The target is a DUF4272 domain-containing protein from Gammaproteobacteria: MDYQIIRKNHVAALADDGFKVSPGLPLSHEKQPVWQLRSREEIAARLFALDALITWVLMTEENAPSERIRGYVARNHLRDYMTEQERCIMDFQRESAAHWHTSTIGWRLENMWALAWVLGFEMKPQVNIGQLPDSITQAMIFEFLPGLNASIQDLLEQHKSRSFEEVAELEDLFYCAHNAVRSAQNGGDTVPEHYDPIVDGGTIHERRHSLTWCLSPGVSWEETNLRT

The starting binder is a nanobody (VHH): QLQLQESGPGLVKPSETLSLTCTVSGGSVLGFGVSWGWIRQPPGKGLEWIGDIYISGVTKYNPSLENRVTISVDTSKNQFSLKLSSVTAADTAVYYCARRRLDREGRSRIDVRGQGTLVTVSS

This is the structural model for those sequences.
Amino acid sequence: MDYQIIRKNHVAALADDGFKVSPGLPLSHEKQPVWQLRSREEIAARLFALDALITWVLMTEENAPSERIRGYVARNHLRDYMTEQERCIMDFQRESAAHWHTSTIGWRLENMWALAWVLGFEMKPQVNIGQLPDSITQAMIFEFLPGLNASIQDLLEQHKSRSFEEVAELEDLFYCAHNAVRSAQNGGDTVPEHYDPIVDGGTIHERRHSLTWCLSPGVSWEETNLRT
Amino acid sequence: QLQLQESGPGLVKPSETLSLTCTVSGGSVLGFGVSWGWIRQPPGKGLEWIGDIYISGVTKYNPSLENRVTISVDTSKNQFSLKLSSVTAADTAVYYCARRRLDREGRSRIDVRGQGTLVTVSS
């Protein structure tokens, strides 16, 4: 990969969209001890873990019975791919999990979009649209993911994952966009006029988190370096 | 583009239940990262928040109204609704349905609002 050409193209494309990237922004991988794509199995397990978490908090017992969700988690060993906080949420009764986490848990869908794309989902994460559209959520959850009775292998048999080069290229785009968003959060005029640097910019953070994590084997989700 | 439209009777008798429906078009009521709500504006007064519902079924109501209010969602019709029981003349207002967008900390802002519908409580 020619990272200098890729970066130059991304800075230009972002500028055309109204995002201003800092001059001299380093390459994202320069501070990472390892820069290579995680296994498809590990990425799928994280995606399934987030799917279980979203479903636990947001779906009703009637539409997604608790025992079906627990079976999905157990069958795929998903607790090992949850953070401590996420495991705590899963340990709440459904009603309590919904009460405390309904208003914020939907941000995990932004993580899921990038993970799904890495695993072969056709809809590529974008930088300039703000929160993920409902149509993409529906396609990801009900068409791409194989459902709560499935295994990780069911997903992996049906789709071809993106290459390291494809993932690294998209990660650089989101790293650059993330820099522009943080500058705007600090008062800069570095995002488009109608782009909310907190609400829309939060989507950049979450999508980038997934992409950087996929390229940082051995680094935990919480310790993923998201500095720009 | 997402649009919201209120519907329901414009006249309700005192002590009866005010019932309104909001029809969502150009999008789905099943959206994540949003909540669906009702606000009202009595004549000559400011906007008053009534309550919101999330796709999970969780509701959050204005404490001054919570004993009389029910908000529900009908996913099959792509609608959500308001019921306000035991109405009095003080409940006469323009009623609006709205979608709220949520940030990562759970703070919200209205990003789409209906045109509003006047409900008069009168004998």

The target site combines helical residues, including Leu58, Trp107, Leu109, Asp134, Asp200 and Glu206, with loop residues such as Thr102, Ser103, Gln131 and Asp196. Numbering is sequential along each chain and follows no antibody scheme. All structures and outcomes here come from prediction, and none has been measured. The starting nanobody, which the prediction cannot place reliably on the target, is the current lead until a variant outranks it.

## Variant 1: Tyr54Phe, Arg101Ser, Arg109Lys

These mutations remove a hydroxyl in CDR2 and replace two CDR3 arginines, none with known contacts. The variant ranks worse than the start. It also lacks a reliable placement, so contacts cannot explain the drop.

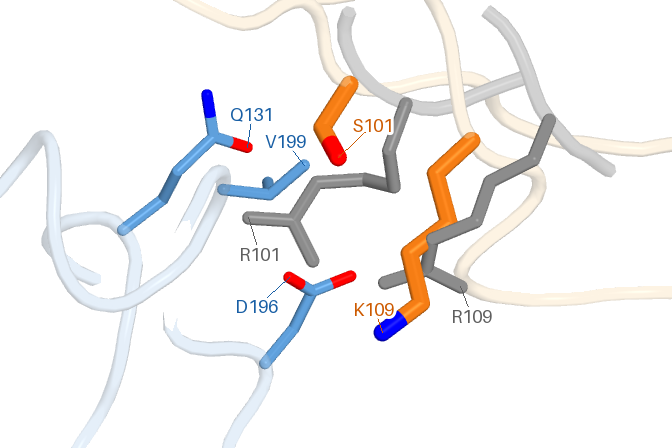
Arg109Lys and Arg101Ser, with old side chains in gray, new ones in orange, and target Gln131, Asp196 and Val199 in blue. Dashes in these pictures mark polar contacts in a single prediction; the text counts only contacts that most of the models share.

## Variant 2: Val58Leu, Asp103Ala, Arg104Val

Again from the start, a CDR2 valine grows and two charged CDR3 residues turn nonpolar. The combination is predicted to be harmful. There is still no dependable interface to interpret.

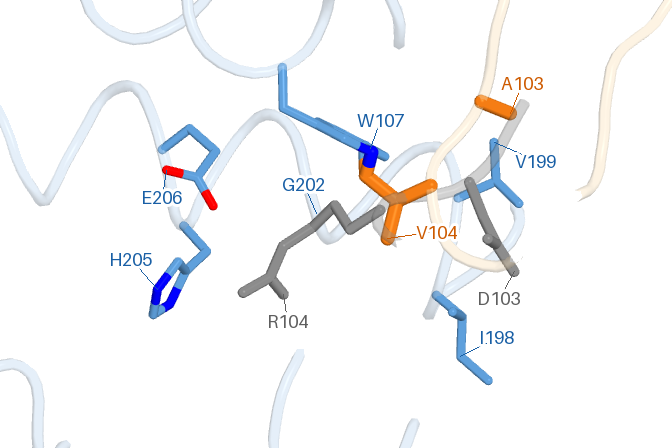
Arg104Val and Asp103Ala near target Trp107, His205 and Glu206.

## Variant 3: Arg101Thr

Here CDR3 Arg101 changes alone, to a short, neutral threonine. This ranks worse, and the nanobody remains unplaced. Arginine seems preferable here, though no contact shows why.

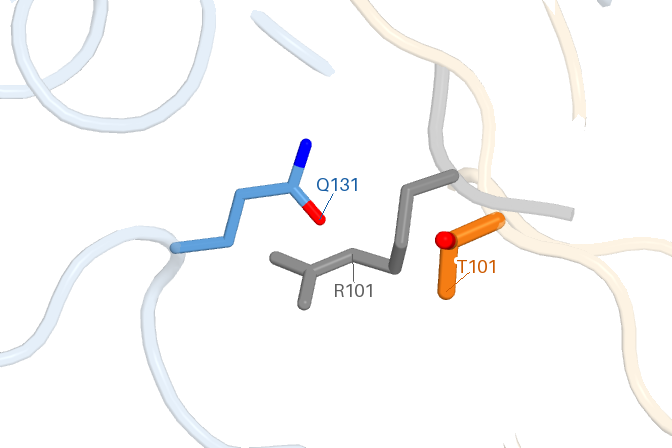
Arg101Thr beside target Gln131.

## Variant 4: Arg100Ser

The neighboring arginine, likewise without assignable contacts, becomes serine. The variant ranks far better and becomes the current lead. The nanobody now has a defined position on the target, yet Ser100 makes no consistent contact. The benefit is probably indirect: removing a bulky, charged side chain may let CDR3 adopt a shape that fits.

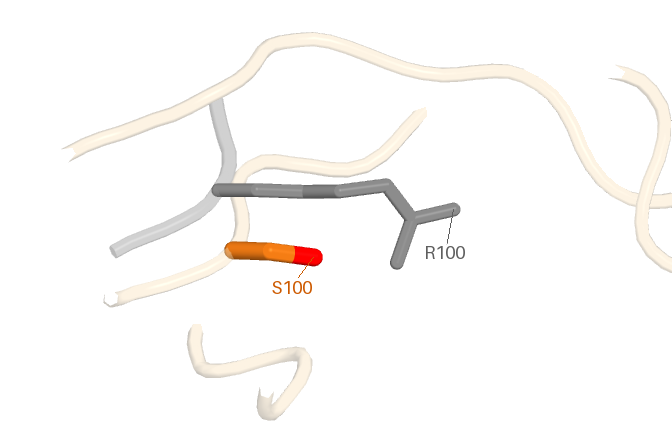
Arg100Ser, with no target residue near enough to draw.

## Variant 5: Leu30Glu, Gly31Ala, Val58Pro

In the current lead, CDR1 Leu30 and Gly31 graze target Asp134, while CDR2 Val58 rests against target Ala98 and Thr102. Changing all three ranks far worse, and the defined placement disappears. Glutamate may repel Asp134, or proline may distort the CDR2 backbone, but the effects cannot be separated.

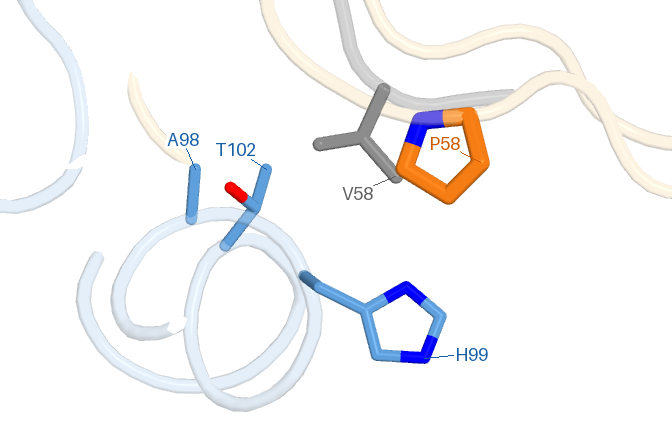
Val58Pro with target Ala98, His99 and Thr102.

## Variant 6: Ser56Gly

CDR2 Ser56 lies against target Leu58 and hydrogen-bonds to target Thr102. Removing its side chain is predicted to be harmful. Glycine only brushes target Leu58 and Thr60, and binder Val58 loses its contact with Thr102, although binder Ile55 gains one with Leu58. The serine hydroxyl likely helps hold CDR2 in position.

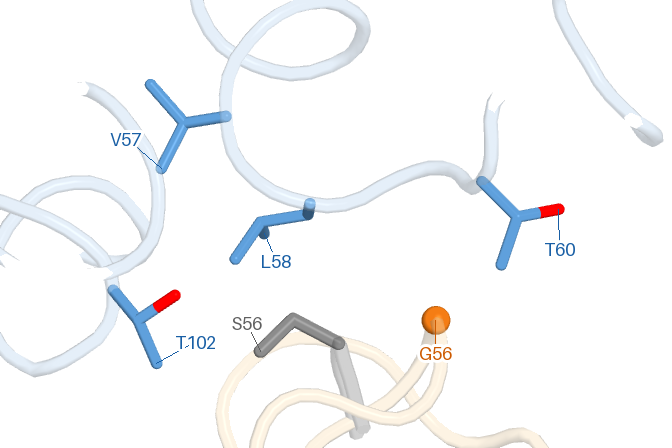
Ser56Gly with target Val57, Leu58, Thr60 and Thr102.

## Variant 7: Gly33Leu

CDR1 Gly33 makes only glancing contact with target Gln131. With leucine there, the design ranks better, so the current lead now carries Arg100Ser and Gly33Leu. Leu33 nestles against target Gly106, Trp107 and Gln131. Elsewhere, binder Ile55 meets target Leu58, and binder Leu102 gains a backbone hydrogen bond to Gln131. The leucine plausibly fills space that glycine leaves empty beside the tryptophan ring.

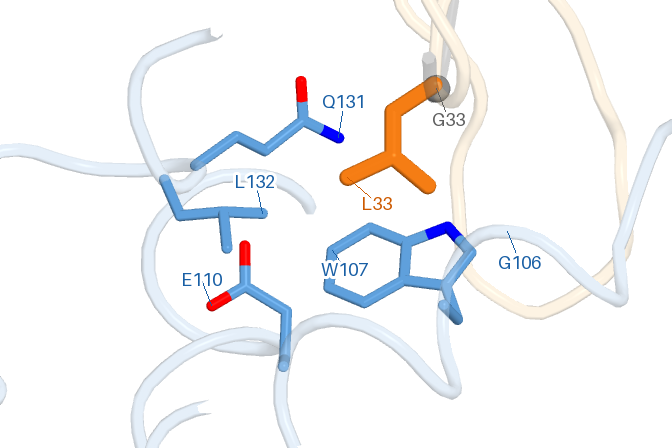
Gly33Leu among target Gly106, Trp107, Glu110, Gln131 and Leu132.

## Variant 8: Ile55Leu, Asp103Thr, Arg104Ser

CDR2 Ile55 touches target Leu58, and CDR3 Asp103 makes a backbone hydrogen bond to target Trp107. Binder Arg104 lies along target Trp107, Gly202, His205 and Glu206, forming a salt bridge with the last. The triple mutation ranks far worse. Leu55 and Thr103 preserve their predecessors' contacts, while Ser104 keeps only Trp107. The lost arginine contacts are the visible change, but altered side-chain shape or loop preference at any of these positions could be responsible.

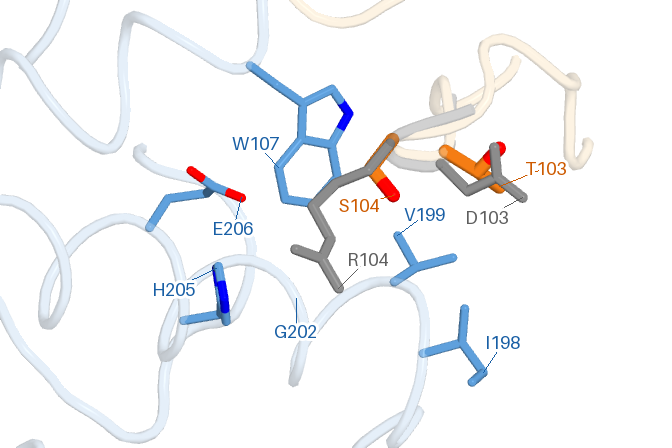
Arg104Ser and Asp103Thr near target Trp107, Gly202, His205 and Glu206.

## Variant 9: Gly106Pro

The binder's own Gly106, in CDR3, skims target Ser103 and Thr104. Proline here is predicted to be very harmful, and the nanobody can no longer be placed reliably. Its ring restricts the backbone and adds bulk, either of which could disrupt a loop passing so near the target.

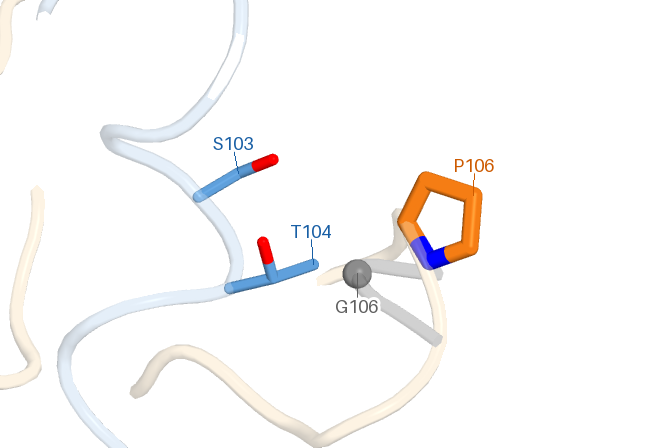
Binder Gly106Pro beside target Ser103 and Thr104.

## Variant 10: Phe32Trp

CDR1 Phe32 sits in a mostly hydrophobic patch formed by target Leu58, Met59, Leu109 and Thr137. Tryptophan is predicted to be harmless but ranks about the same, so it is not kept. The larger ring trades Met59 for target Ile54 and retains the rest, suggesting that the patch accepts extra aromatic bulk without rewarding it.

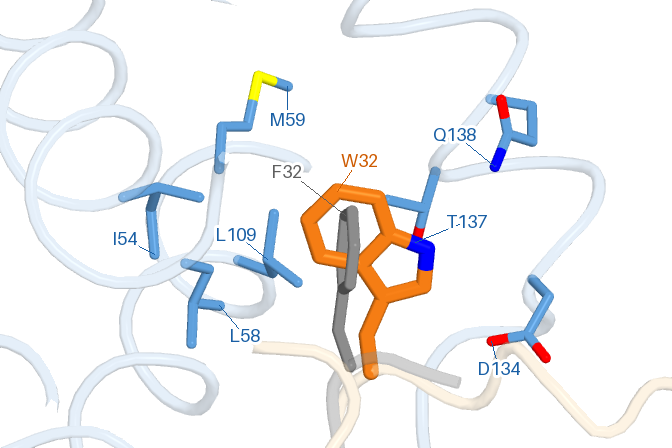
Phe32Trp with target Ile54, Leu58, Met59, Leu109 and Thr137.

## Variant 11: Tyr54Arg

CDR2 Tyr54 rests on target Thr102 and Ser103. Swapping it for arginine gives a variant that ranks far worse. Arg54 still touches Thr102 and hydrogen-bonds to Ser103, while binder Ser56 gains packing against Thr102 and binder Arg101 a hydrogen bond to target Gln131. These contacts do not explain the loss. Perhaps a flat, rigid ring covers this loop better than a flexible charge that is costly to bury.

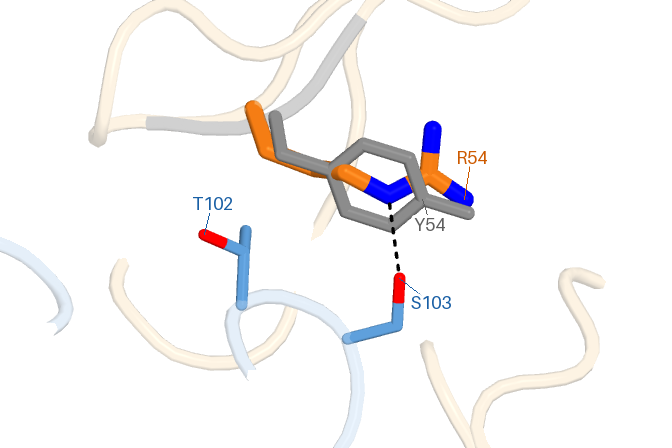
Tyr54Arg against target Thr102 and Ser103.

## Variant 12: Arg104Pro

Proline replaces the CDR3 arginine that spans target Trp107, Gly202 and His205 and pairs with Glu206. The ranking is essentially unchanged, and the current lead stays. Pro104 touches only Trp107, so the salt bridge appears dispensable. Serine sheds the same contacts in variant 8, which suggests that the companion mutations do the damage there, or that proline compensates by stiffening the loop.

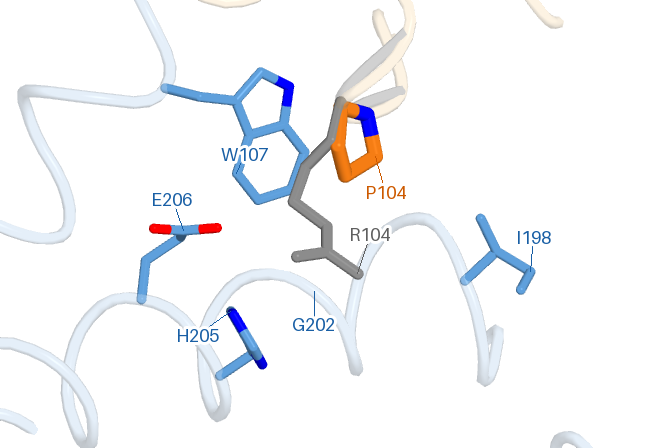
Arg104Pro with target Trp107, Gly202, His205 and Glu206.

## Variant 13: Gly31Lys, Phe32Tyr, Ser108Gly

Binder Gly31 lightly contacts target Asp134, Phe32 occupies the hydrophobic patch, and CDR3 Ser108 has no lasting target contact. Together the mutations are predicted to be helpful, and all three join the current lead. Lys31 forms a salt bridge with Asp134. Tyr32 keeps target Leu58, Leu109 and Thr137, drops Met59, and gains a backbone hydrogen bond to Gln131 as binder Leu102 loses its own. Gly108 still has no regular partner. The new charge pair is an appealing explanation, but no variant tests it alone.

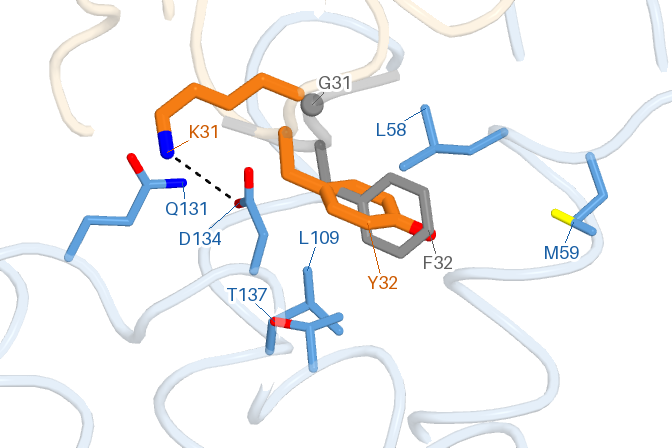
Phe32Tyr and Gly31Lys with target Leu58, Leu109, Gln131, Asp134 and Thr137.

## Variant 14: Gly106Thr

Binder Gly106, just within reach of target Ser103 and Thr104, becomes threonine. The result ranks far worse than the current lead. Threonine presses more closely on both residues, while binder Val58 loses target Thr102. Since proline also fares badly, this position probably needs glycine's small size or backbone freedom.

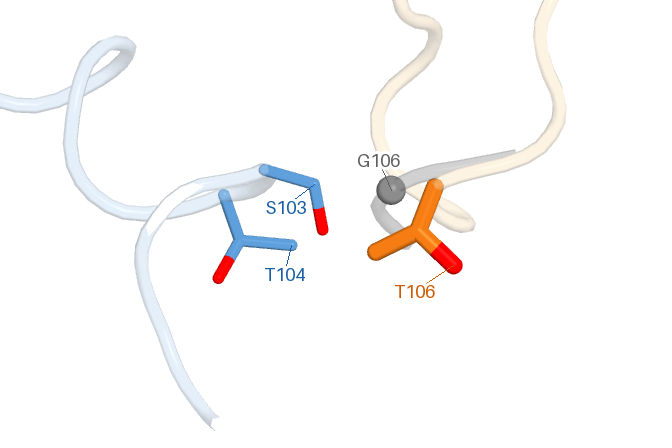
Binder Gly106Thr next to target Ser103 and Thr104.

## What the predictions favor

The best design is variant 13, which carries Gly31Lys, Phe32Tyr, Gly33Leu, Arg100Ser and Ser108Gly. It ranks far better than the start and has a confidently predicted interface.

Its sequence is: QLQLQESGPGLVKPSETLSLTCTVSGGSVLKYLVSWGWIRQPPGKGLEWIGDIYISGVTKYNPSLENRVTISVDTSKNQFSLKLSSVTAADTAVYYCARSRLDREGRGRIDVRGQGTLVTVSS

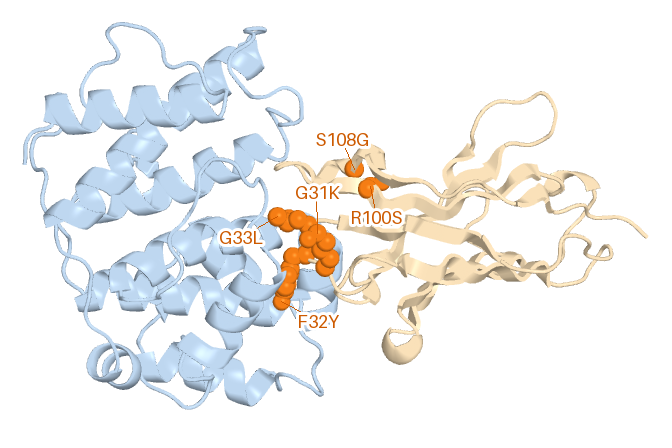
The final complex, with the target in pale blue, the binder in pale orange, and side chains that differ from the start as orange spheres.

In CDR1, the predictions favor an aromatic residue at 32 against target Leu58 and Leu109, and leucine at 33 beside target Trp107. Lysine at 31 complements target Asp134, though its individual value is untested. In CDR2, they favor tyrosine at 54 and a hydrogen-bonding serine at 56 around target Thr102, with binder Ile55 and Val58 adding nonpolar contact.

In CDR3, Arg101, Arg104 and Arg109 pair with target Asp200, Glu206 and Asp196 respectively, although proline serves about as well at 104. Binder Leu102 rests on target Ser103, and binder Asp103 makes a backbone hydrogen bond to target Trp107. Two small binder residues matter despite having little or no contact: Ser100 and Gly106.

The predictions argue against arginine at binder positions 54 or 100, stripping the side chain from 56, and putting proline or threonine at 106. Added contact appears to help where there is room for it, as at 33, but not where it may crowd a loop.